A patch of greasy side chains bordered by charges asks two things of a binder: cover the hydrocarbon, and offer partners to any polar groups cut off from water along the way. That was the problem at this mostly helical site on the NAD-dependent DNA ligase of Candidatus Liberibacter solanacearum.

The target sequence, possibly a single domain: MTDFNTKLHNHLCSRGNLGNPLTDKERRQLKSLLKFEAKFLPTPRQLLKIINDFKPVSQLSFWEALIETEYLTKIVLHHRRWYYRLSDETPLLDADYDKIEIRIIKLAEHFPELYSLAHPIISEVGY

The starting binder, a nanobody: DVQLQASGGGSVQAGGSLRLSCVASQNLDTLSYMGWYRQVPGSQRERVALILSDRIDYAGSVEGRFTISRDNAKNSIYLQMNNLKPEDSAVYYCRALKDIFYWGQGTQVTVSS

Modelled complex:
């Protein structure tokens, strides 16, 4: 990868510590990629409905919990890149995103097999 | 709701040790997610150590030097910090999850070279 592509990859895909600050060009490209990713994620209104409709984790099958964990983790990581890498406004309140993070933690608590999938969310604040 | 009280911070020379304590207002049996975080002014809080049920995770920078533990009888979690380095200087916070995230008050750790 070129130096620019390496930085973008680290900021988009990596969950480690941030390197040097992004240039204006790099910030624009990351923002463009996050806008593209957003096309495949629930809208803010849909996310609020998903949060409000969470059924008790004890009532989920393992396969339902696996699906929730995988997709909810992608949603939280998307939000974290906006918030922490771009320092930009996000479409939902922090408290609403916290509910998704809490859900992921509860899923891994009830189904220990999901811990490795949920680990990036469970183990870190902000990153 | 859960109240968390952190203590045990202080000043030490590099290579020294400190033990932080965090006392919970509720029985720890109901709290499966607890951890220690730290913050240097101007930076975001970062994970130091975490307990989720029977699993323990450490940040790479502290692994082998710090040990998190819990004592359900005392409703407490601890962070034993050995071989302290100047880069460990920060305000340390305990954190727990019940219905929402709860944070303790910070306790300052200062390591001089």
């Amino acid at each position: 990868m070129t130096d620019f592509n390496t930085k973008l990859h680290n900021h988009l895909c990596s969950r480690g510590n941030l390197g040097n600050p992004l240039t204006d060009k790099e910030r624009r490209q990351l923002k463009s990629l996050l806008k593209f990713e957003a096309k495949f994620l629930p809208t803010p209104r849909q996310l609020l409905k998903i949060i409000n409709d969470f059924k008790p984790v004890s009532q989920l099958s393992f396969w339902e919990a696996l699906i929730e964990t995988e997709y909810l983790t992608k949603i939280v990581l998307h939000h974290r890149r906006w918030y922490y890498r771009l320092s930009d406004e996000t479409p939902l309140l922090d408290a609403d995103y916290d509910k998704i993070e809490i859900r992921i933690i509860k899923l891994a608590e009830h189904f220990p097999e999901l811990y490795s999938l949920a680990h990036p969310i469970i183990s870190e604040v902000g990153y | 709701d859960v109240q968390l009280q952190a203590s045990g911070g202080g000043s030490v020379q590099a290579g020294g040790s400190l033990r932080l304590s965090c006392v919970a207002s509720q029985n720890l049996d109901t709290l499966s997610y607890m951890g220690w975080y730290r913050q240097v002014p101007g930076s975001q809080r970062e994970r130091v150590a975490l307990i989720l049920s029977d699993r323990i995770d450490y940040a790479g920078s502290v692994e082998g030097r710090f040990t998190i533990s819990r004592d359900n009888a005392k409703n407490s979690i601890y962070l034993q910090m050995n071989n302290l380095k100047p880069e460990d200087s920060a305000v340390y916070y305990c954190r727990a999850l019940k219905d929402i995230f709860y944070w303790g008050q910070g306790t300052q750790v200062t390591v001089s070279s």

Positions are numbered sequentially along each chain, not by an antibody scheme, and CDR1, CDR2 and CDR3 are the binder's variable loops. All structures and effects on binding were computed, not measured.

## Mutant 1: positions 50 and 97

Replacing L with I at position 50 and L with Y at position 97 was predicted to be damaging. In CDR2, L50 had rested on target I122 and S123, while L97 in CDR3 covered target I102 and I105. Tyrosine may have been too bulky, but the mutant could not be placed reliably.

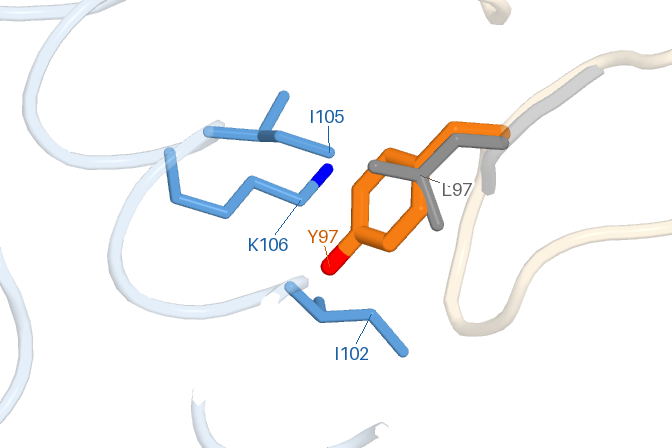
L to Y at position 97, overlaid on the earlier pose near target I102, I105 and K106, with the old side chain gray, the new orange and the target blue. In every panel, a dashed line is a polar contact in that particular model; the description keeps to bonds found in a majority of the models.

## Mutant 2: positions 32, 33 and 100

The predicted effect of S to A at position 32, Y to R at 33 and I to L at 100 was negative. No dependable complex emerged. The CDR1 replacements removed hydroxyls from residues that had hydrogen-bonded to target E109 and the backbone of target I122, a plausible cost.

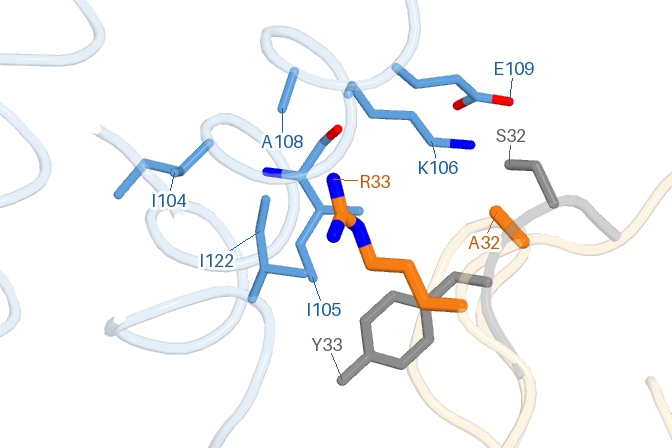
Y to R at position 33 and S to A at 32, overlaid on the earlier pose near target I105, E109 and I122.

## Mutant 3: positions 57 and 101

D to Y at position 57 with F to V at 101 was predicted to be damaging. Binder D57 had hydrogen-bonded to target Y115 and H119, and F101 had lain against target D98, I102 and I105. Either change could have mattered, as the new placement was uncertain.

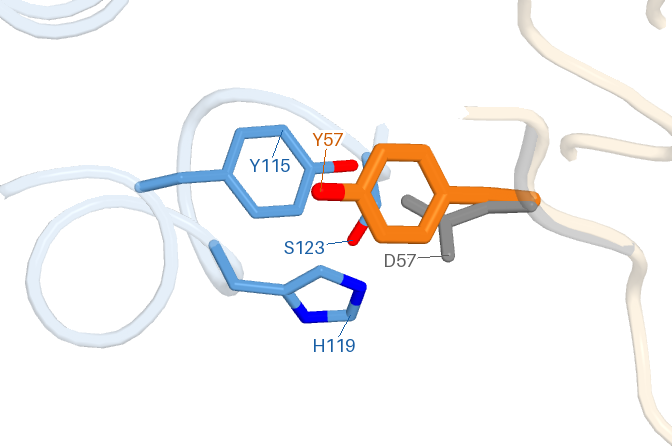
D to Y at position 57, overlaid on the earlier pose near target Y115, H119 and S123.

## Mutant 4: positions 55 and 100

R to K at position 55 and I to T at 100 had a positive predicted effect, making this the best design so far. Lysine stayed against target Y115 but lacked arginine's hydrogen bond to the backbone of target P112. Position 100 still only grazed target I102. These contacts do not explain the gain.

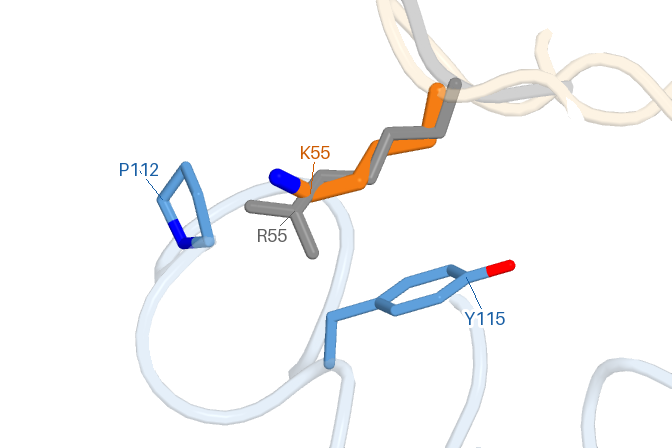
R to K at position 55, beside target P112 and Y115.

## Mutant 5: positions 30 and 95

For T to S at position 30 with R to H at 95, the predicted effect was negative. Binder T30 had no lasting contact, and R95 only brushed target V125. Without a trustworthy new complex, the cause remained unclear.

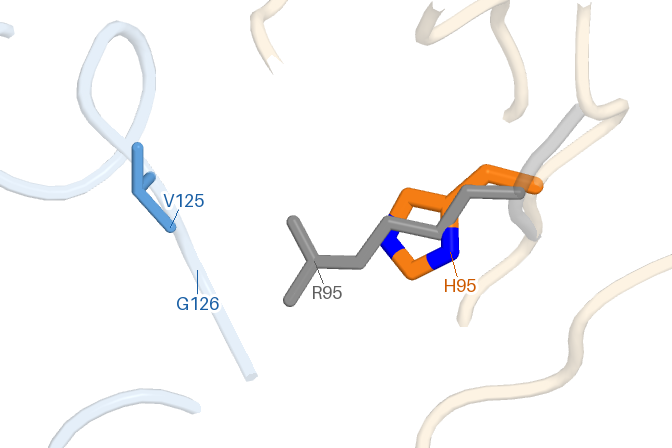
R to H at position 95, near target V125 and G126.

## Mutant 6: positions 33 and 97

Y to L at position 33 and L to T at 97 were together predicted to be advantageous, and both were carried forward. Leucine kept contact with target I105 and I122, giving up tyrosine's hydrogen bond. Threonine retained target I102 but released I105. Elsewhere, binder L52 reached target A108 while leaving I122, and binder F101 gained target D98. The smaller side chains may have let their neighbours settle differently.

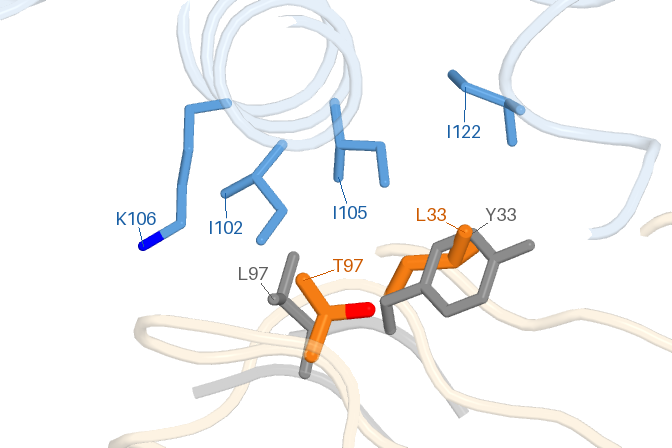
Y to L at position 33 and L to T at 97, with target I102, I105, K106 and I122.

## Mutant 7: positions 57 and 97

D to T at position 57 plus T to Y at 97 was predicted to be severely damaging. The old residues had engaged target H119 and I102, respectively. As in mutant 1, tyrosine at 97 accompanied an unreliable placement, suggesting crowding, though losing the carboxylate could also have mattered.

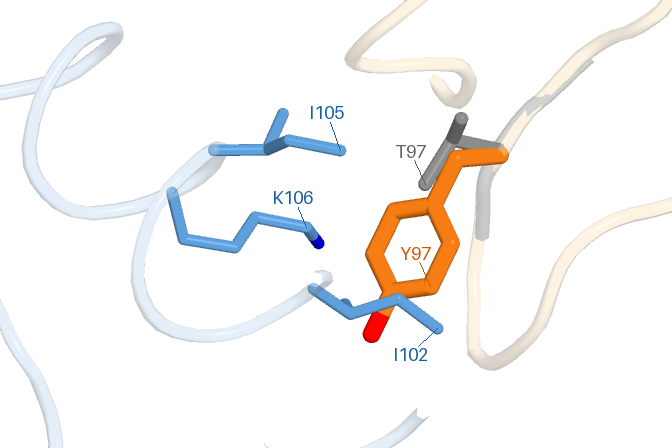
T to Y at position 97, overlaid on the earlier pose near target I102, I105 and K106.

## Mutant 8: positions 32 and 55

The predicted effect of S to H at position 32 and K to Q at 55 was strongly negative. Serine had fitted against target K106 while hydrogen-bonding to E109, and lysine had lain on target Y115. A ring might not fit serine's niche, but the modelled arrangement was too uncertain to tell.

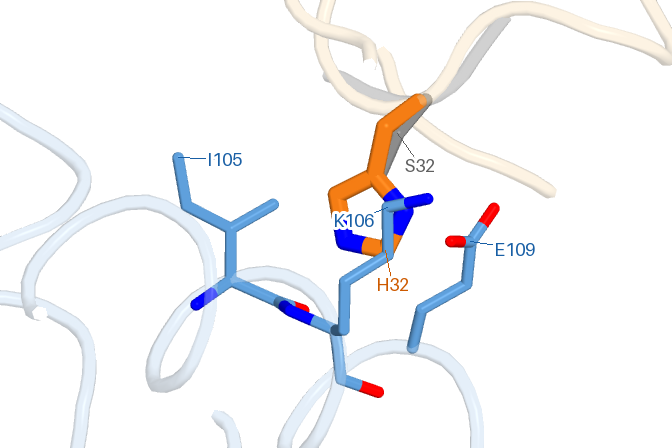
S to H at position 32, overlaid on the earlier pose near target I105, K106 and E109.

## Mutant 9: positions 57 and 101

D to E at position 57 with F to G at 101 was predicted to be highly damaging. The longer glutamate hydrogen-bonded to target Y115 as well as H119. Glycine, however, abandoned phenylalanine's contacts with target D98, E101, I102 and I105. Losing the ring probably outweighed any polar gain.

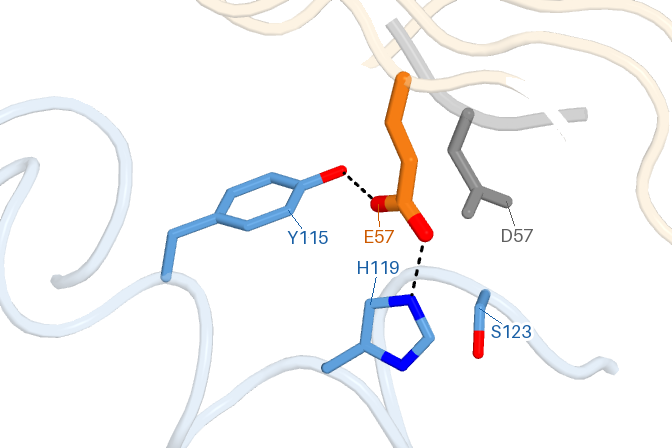
D to E at position 57, with target Y115, H119 and S123.

## Mutant 10: positions 33 and 55

L to Y at position 33 and K to R at 55 had a strongly negative predicted effect. Leucine had covered target I105 and I122, and lysine target Y115, but no credible complex remained. Both replacements restored starting residues, so their fit may depend on surroundings that now included binder T97 and T100.

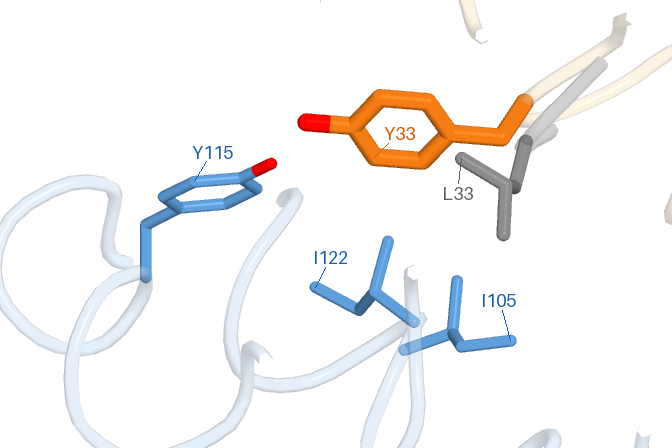
L to Y at position 33, near target I105, Y115 and I122.

## Mutant 11: positions 31, 52 and 95

Combining L to F at position 31, L to H at 52 and R to H at 95 was predicted to be advantageous, and this became the best design so far. Binder H52 kept leucine's contacts with target A108, E109 and Y115, added I122, and hydrogen-bonded to the backbone of I105. Histidine offers both a flat face and polar nitrogens, which plausibly suits such a mixed surface.

Binder H95 settled against target V125, while F31 only skimmed target E109. No replacement can take sole credit, and H95 had also appeared in the unsuccessful mutant 5.

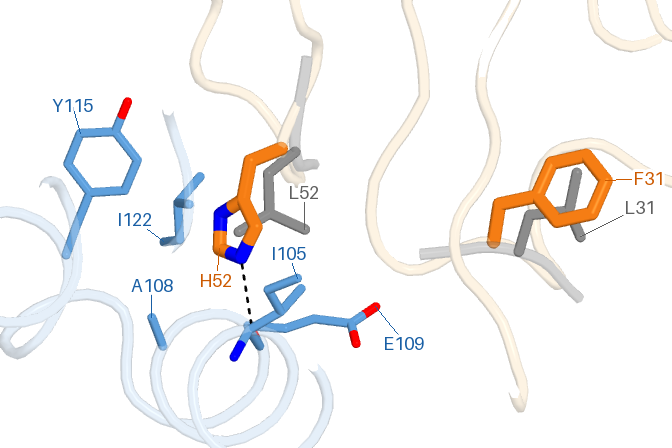
L to H at position 52 and L to F at 31, with target I105, A108, E109, Y115 and I122.

## Mutant 12: positions 32, 52 and 101

S to Q at position 32, H to K at 52 and F to K at 101 were predicted to be very damaging together. The binder had no convincing placement. Flexible, charged lysines probably substituted poorly for rings that had covered target isoleucines, and serine's hydrogen bonds to target K106 and E109 were also at stake.

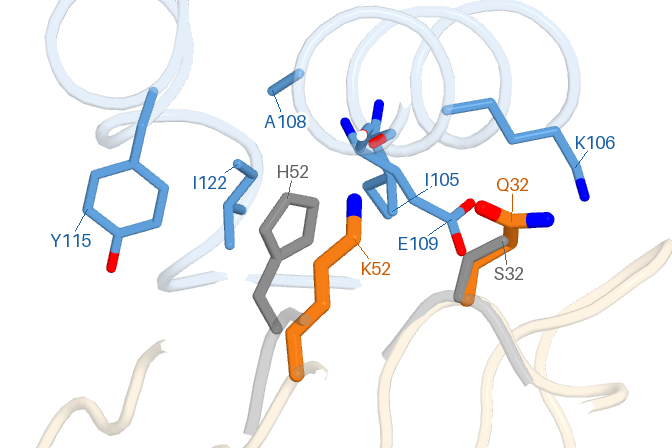
H to K at position 52 and S to Q at 32, overlaid on the earlier pose near target K106, E109 and Y115.

## Mutant 13: positions 52, 53 and 97

The predicted effect of H to G at position 52, S to E at 53 and T to I at 97 was sharply negative. Glycine removed the ring beside target Y115, and glutamate may have been repelled by target E109. The new geometry was too doubtful to separate these possibilities.

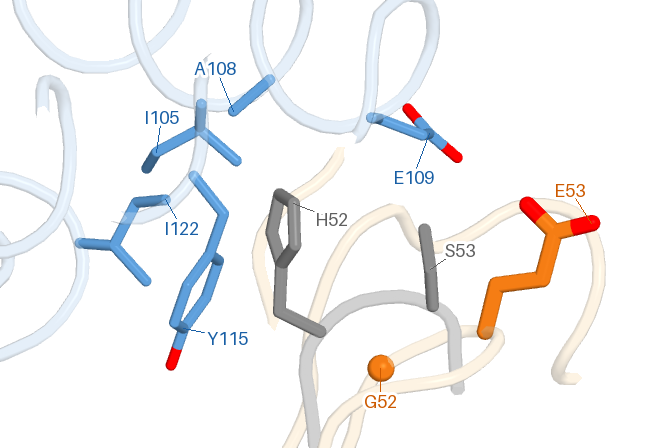
H to G at position 52 and S to E at 53, overlaid on the earlier pose near target I105, E109 and Y115.

## Mutant 14: positions 52 and 97

H to L at position 52 with T to L at 97 was predicted to be severely damaging. Binder L97 regained target I105, but L52 lost the hydrogen bond to that residue's backbone and the contact with target I122. Binder Y37 and H95 also lost interactions with target V125. Extra hydrocarbon apparently could not compensate.

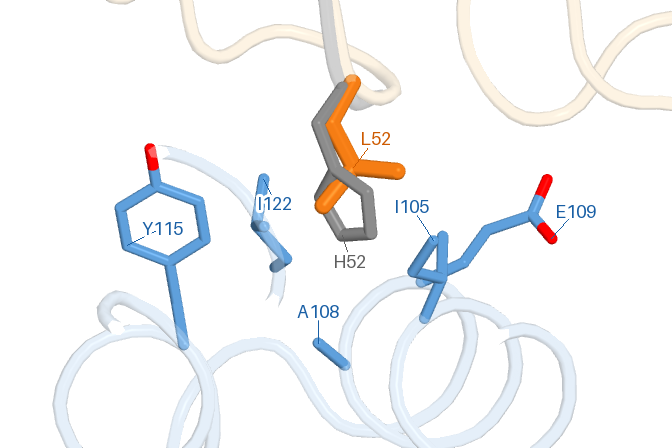
H to L at position 52, with target I105, A108, E109, Y115 and I122.

## Mutant 15: positions 53 and 55

S to N at position 53 and K to A at 55 had a large negative predicted effect. Neither new residue held a steady contact, and the binder shifted, losing interactions with target K106, I102 and V125. Lysine's long chain against target Y115 may have helped maintain the orientation.

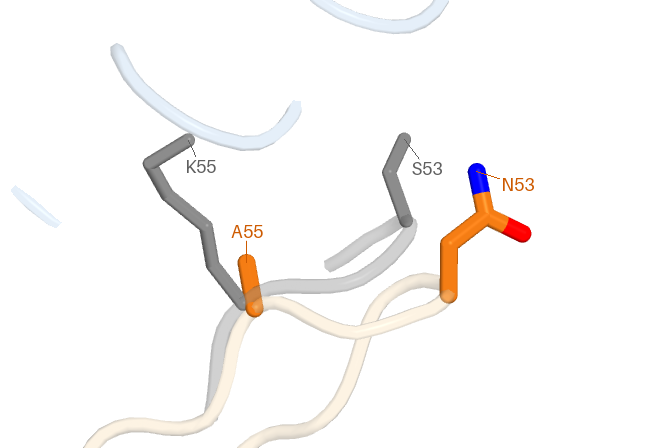
K to A at position 55 and S to N at 53, with the old binder overlaid on the new pose and no target residue close enough to draw.

## Mutant 16: positions 52 and 97

For H to K at position 52 and T to I at 97, the predicted effect was strongly negative. Lysine probably could not reproduce histidine's fit beside target I105 and Y115, while isoleucine added bulk near target I102. No reliable complex was available to check either idea.

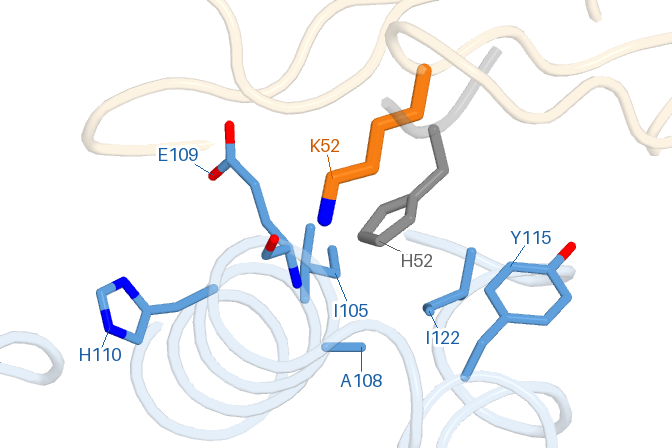
H to K at position 52, overlaid on the earlier pose near target I105, E109, Y115 and I122.

## Mutant 17: positions 55 and 101

K to Q at position 55 plus F to Y at 101 was predicted to be highly damaging. Binder F101 had nestled between the target helix bearing I102 and the loop bearing V125, perhaps leaving no room for a hydroxyl. However, the placement was uncertain, and Q55 had also featured in mutant 8.

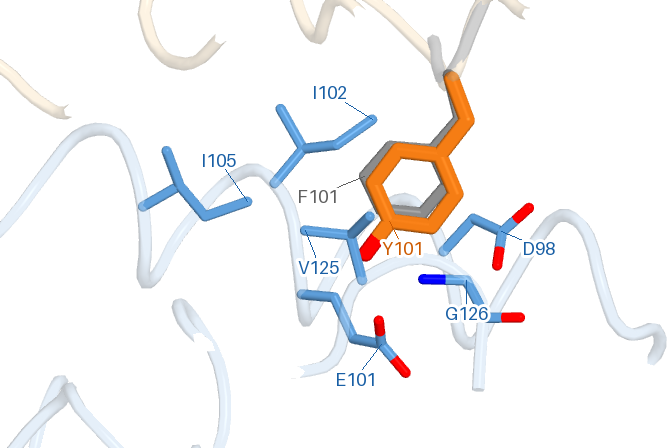
F to Y at position 101, overlaid on the earlier pose near target D98, I102, I105 and V125.

## Mutant 18: positions 32, 99 and 101

S to N at position 32, D to Q at 99 and F to W at 101 gave a strongly negative predicted effect. Binder D99 had hardly reached target I102, so crowding at the closely engaged positions 32 and 101 seems likelier, although the new contacts could not be established.

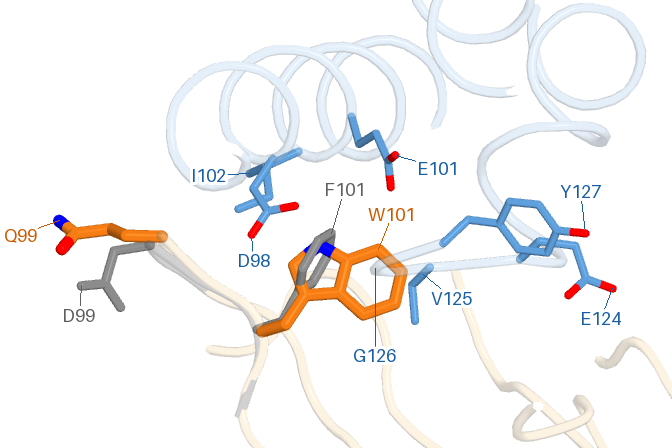
F to W at position 101 and D to Q at 99, overlaid on the earlier pose near target D98, I102 and V125.

## Mutant 19: positions 31, 32 and 53

F to L at position 31, S to G at 32 and S to D at 53 were jointly predicted to be very damaging. No well-defined arrangement emerged. Glycine lacked the hydroxyl that had served target K106 and E109, and aspartate, like glutamate in mutant 13, may have repelled target E109.

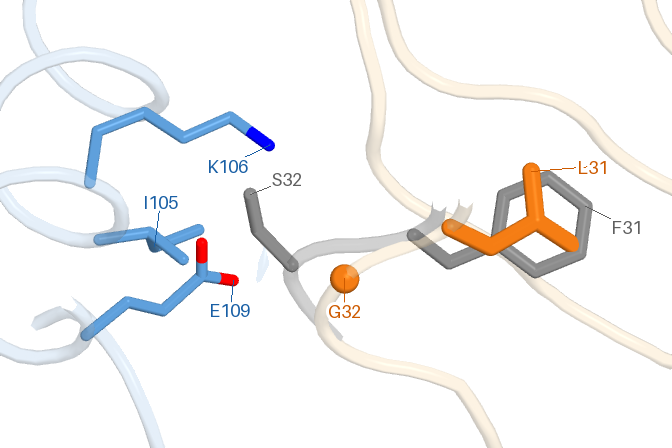
S to G at position 32 and F to L at 31, near target I105, K106 and E109.

## The resulting design

Mutant 11 was the best overall, with a large predicted advantage over the start and an interface modelled with moderate confidence. It carried the new residues F31, L33, H52, K55, H95, T97 and T100.

Its sequence: DVQLQASGGGSVQAGGSLRLSCVASQNLDTFSLMGWYRQVPGSQRERVALIHSDKIDYAGSVEGRFTISRDNAKNSIYLQMNNLKPEDSAVYYCHATKDTFYWGQGTQVTVSS

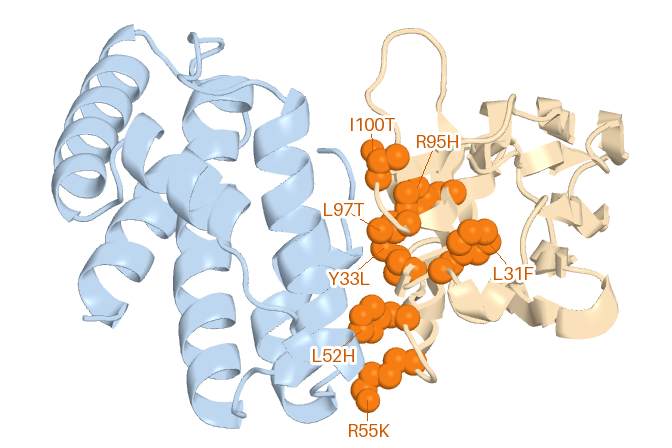
The whole final complex, with the target pale blue, the binder pale orange and side chains that differ from the start as orange spheres.

## What this target wants

Because replacements came in groups, individual preferences remain inferences. The predictions favored phenylalanine at binder position 101 over target I102, I105 and V125, and histidine at 52 to combine packing with a hydrogen bond to the target backbone. Around these, they favored a small hydroxyl at 32 for target K106 and E109, lysine at 55 against target Y115, and aspartate at 57 for target H119. Leucine at 33 and threonine at 97 were favored as a pair, while binder Y37, R47, L50, H95 and W103 held the stretch around target S123 and V125.

The predictions argued against designs that enlarged 32 or 97, placed an acid at 53, shortened 55 below lysine's length, or exchanged the rings at 52 and 101. Overall, they favored snug packing with well-placed polar groups over added bulk.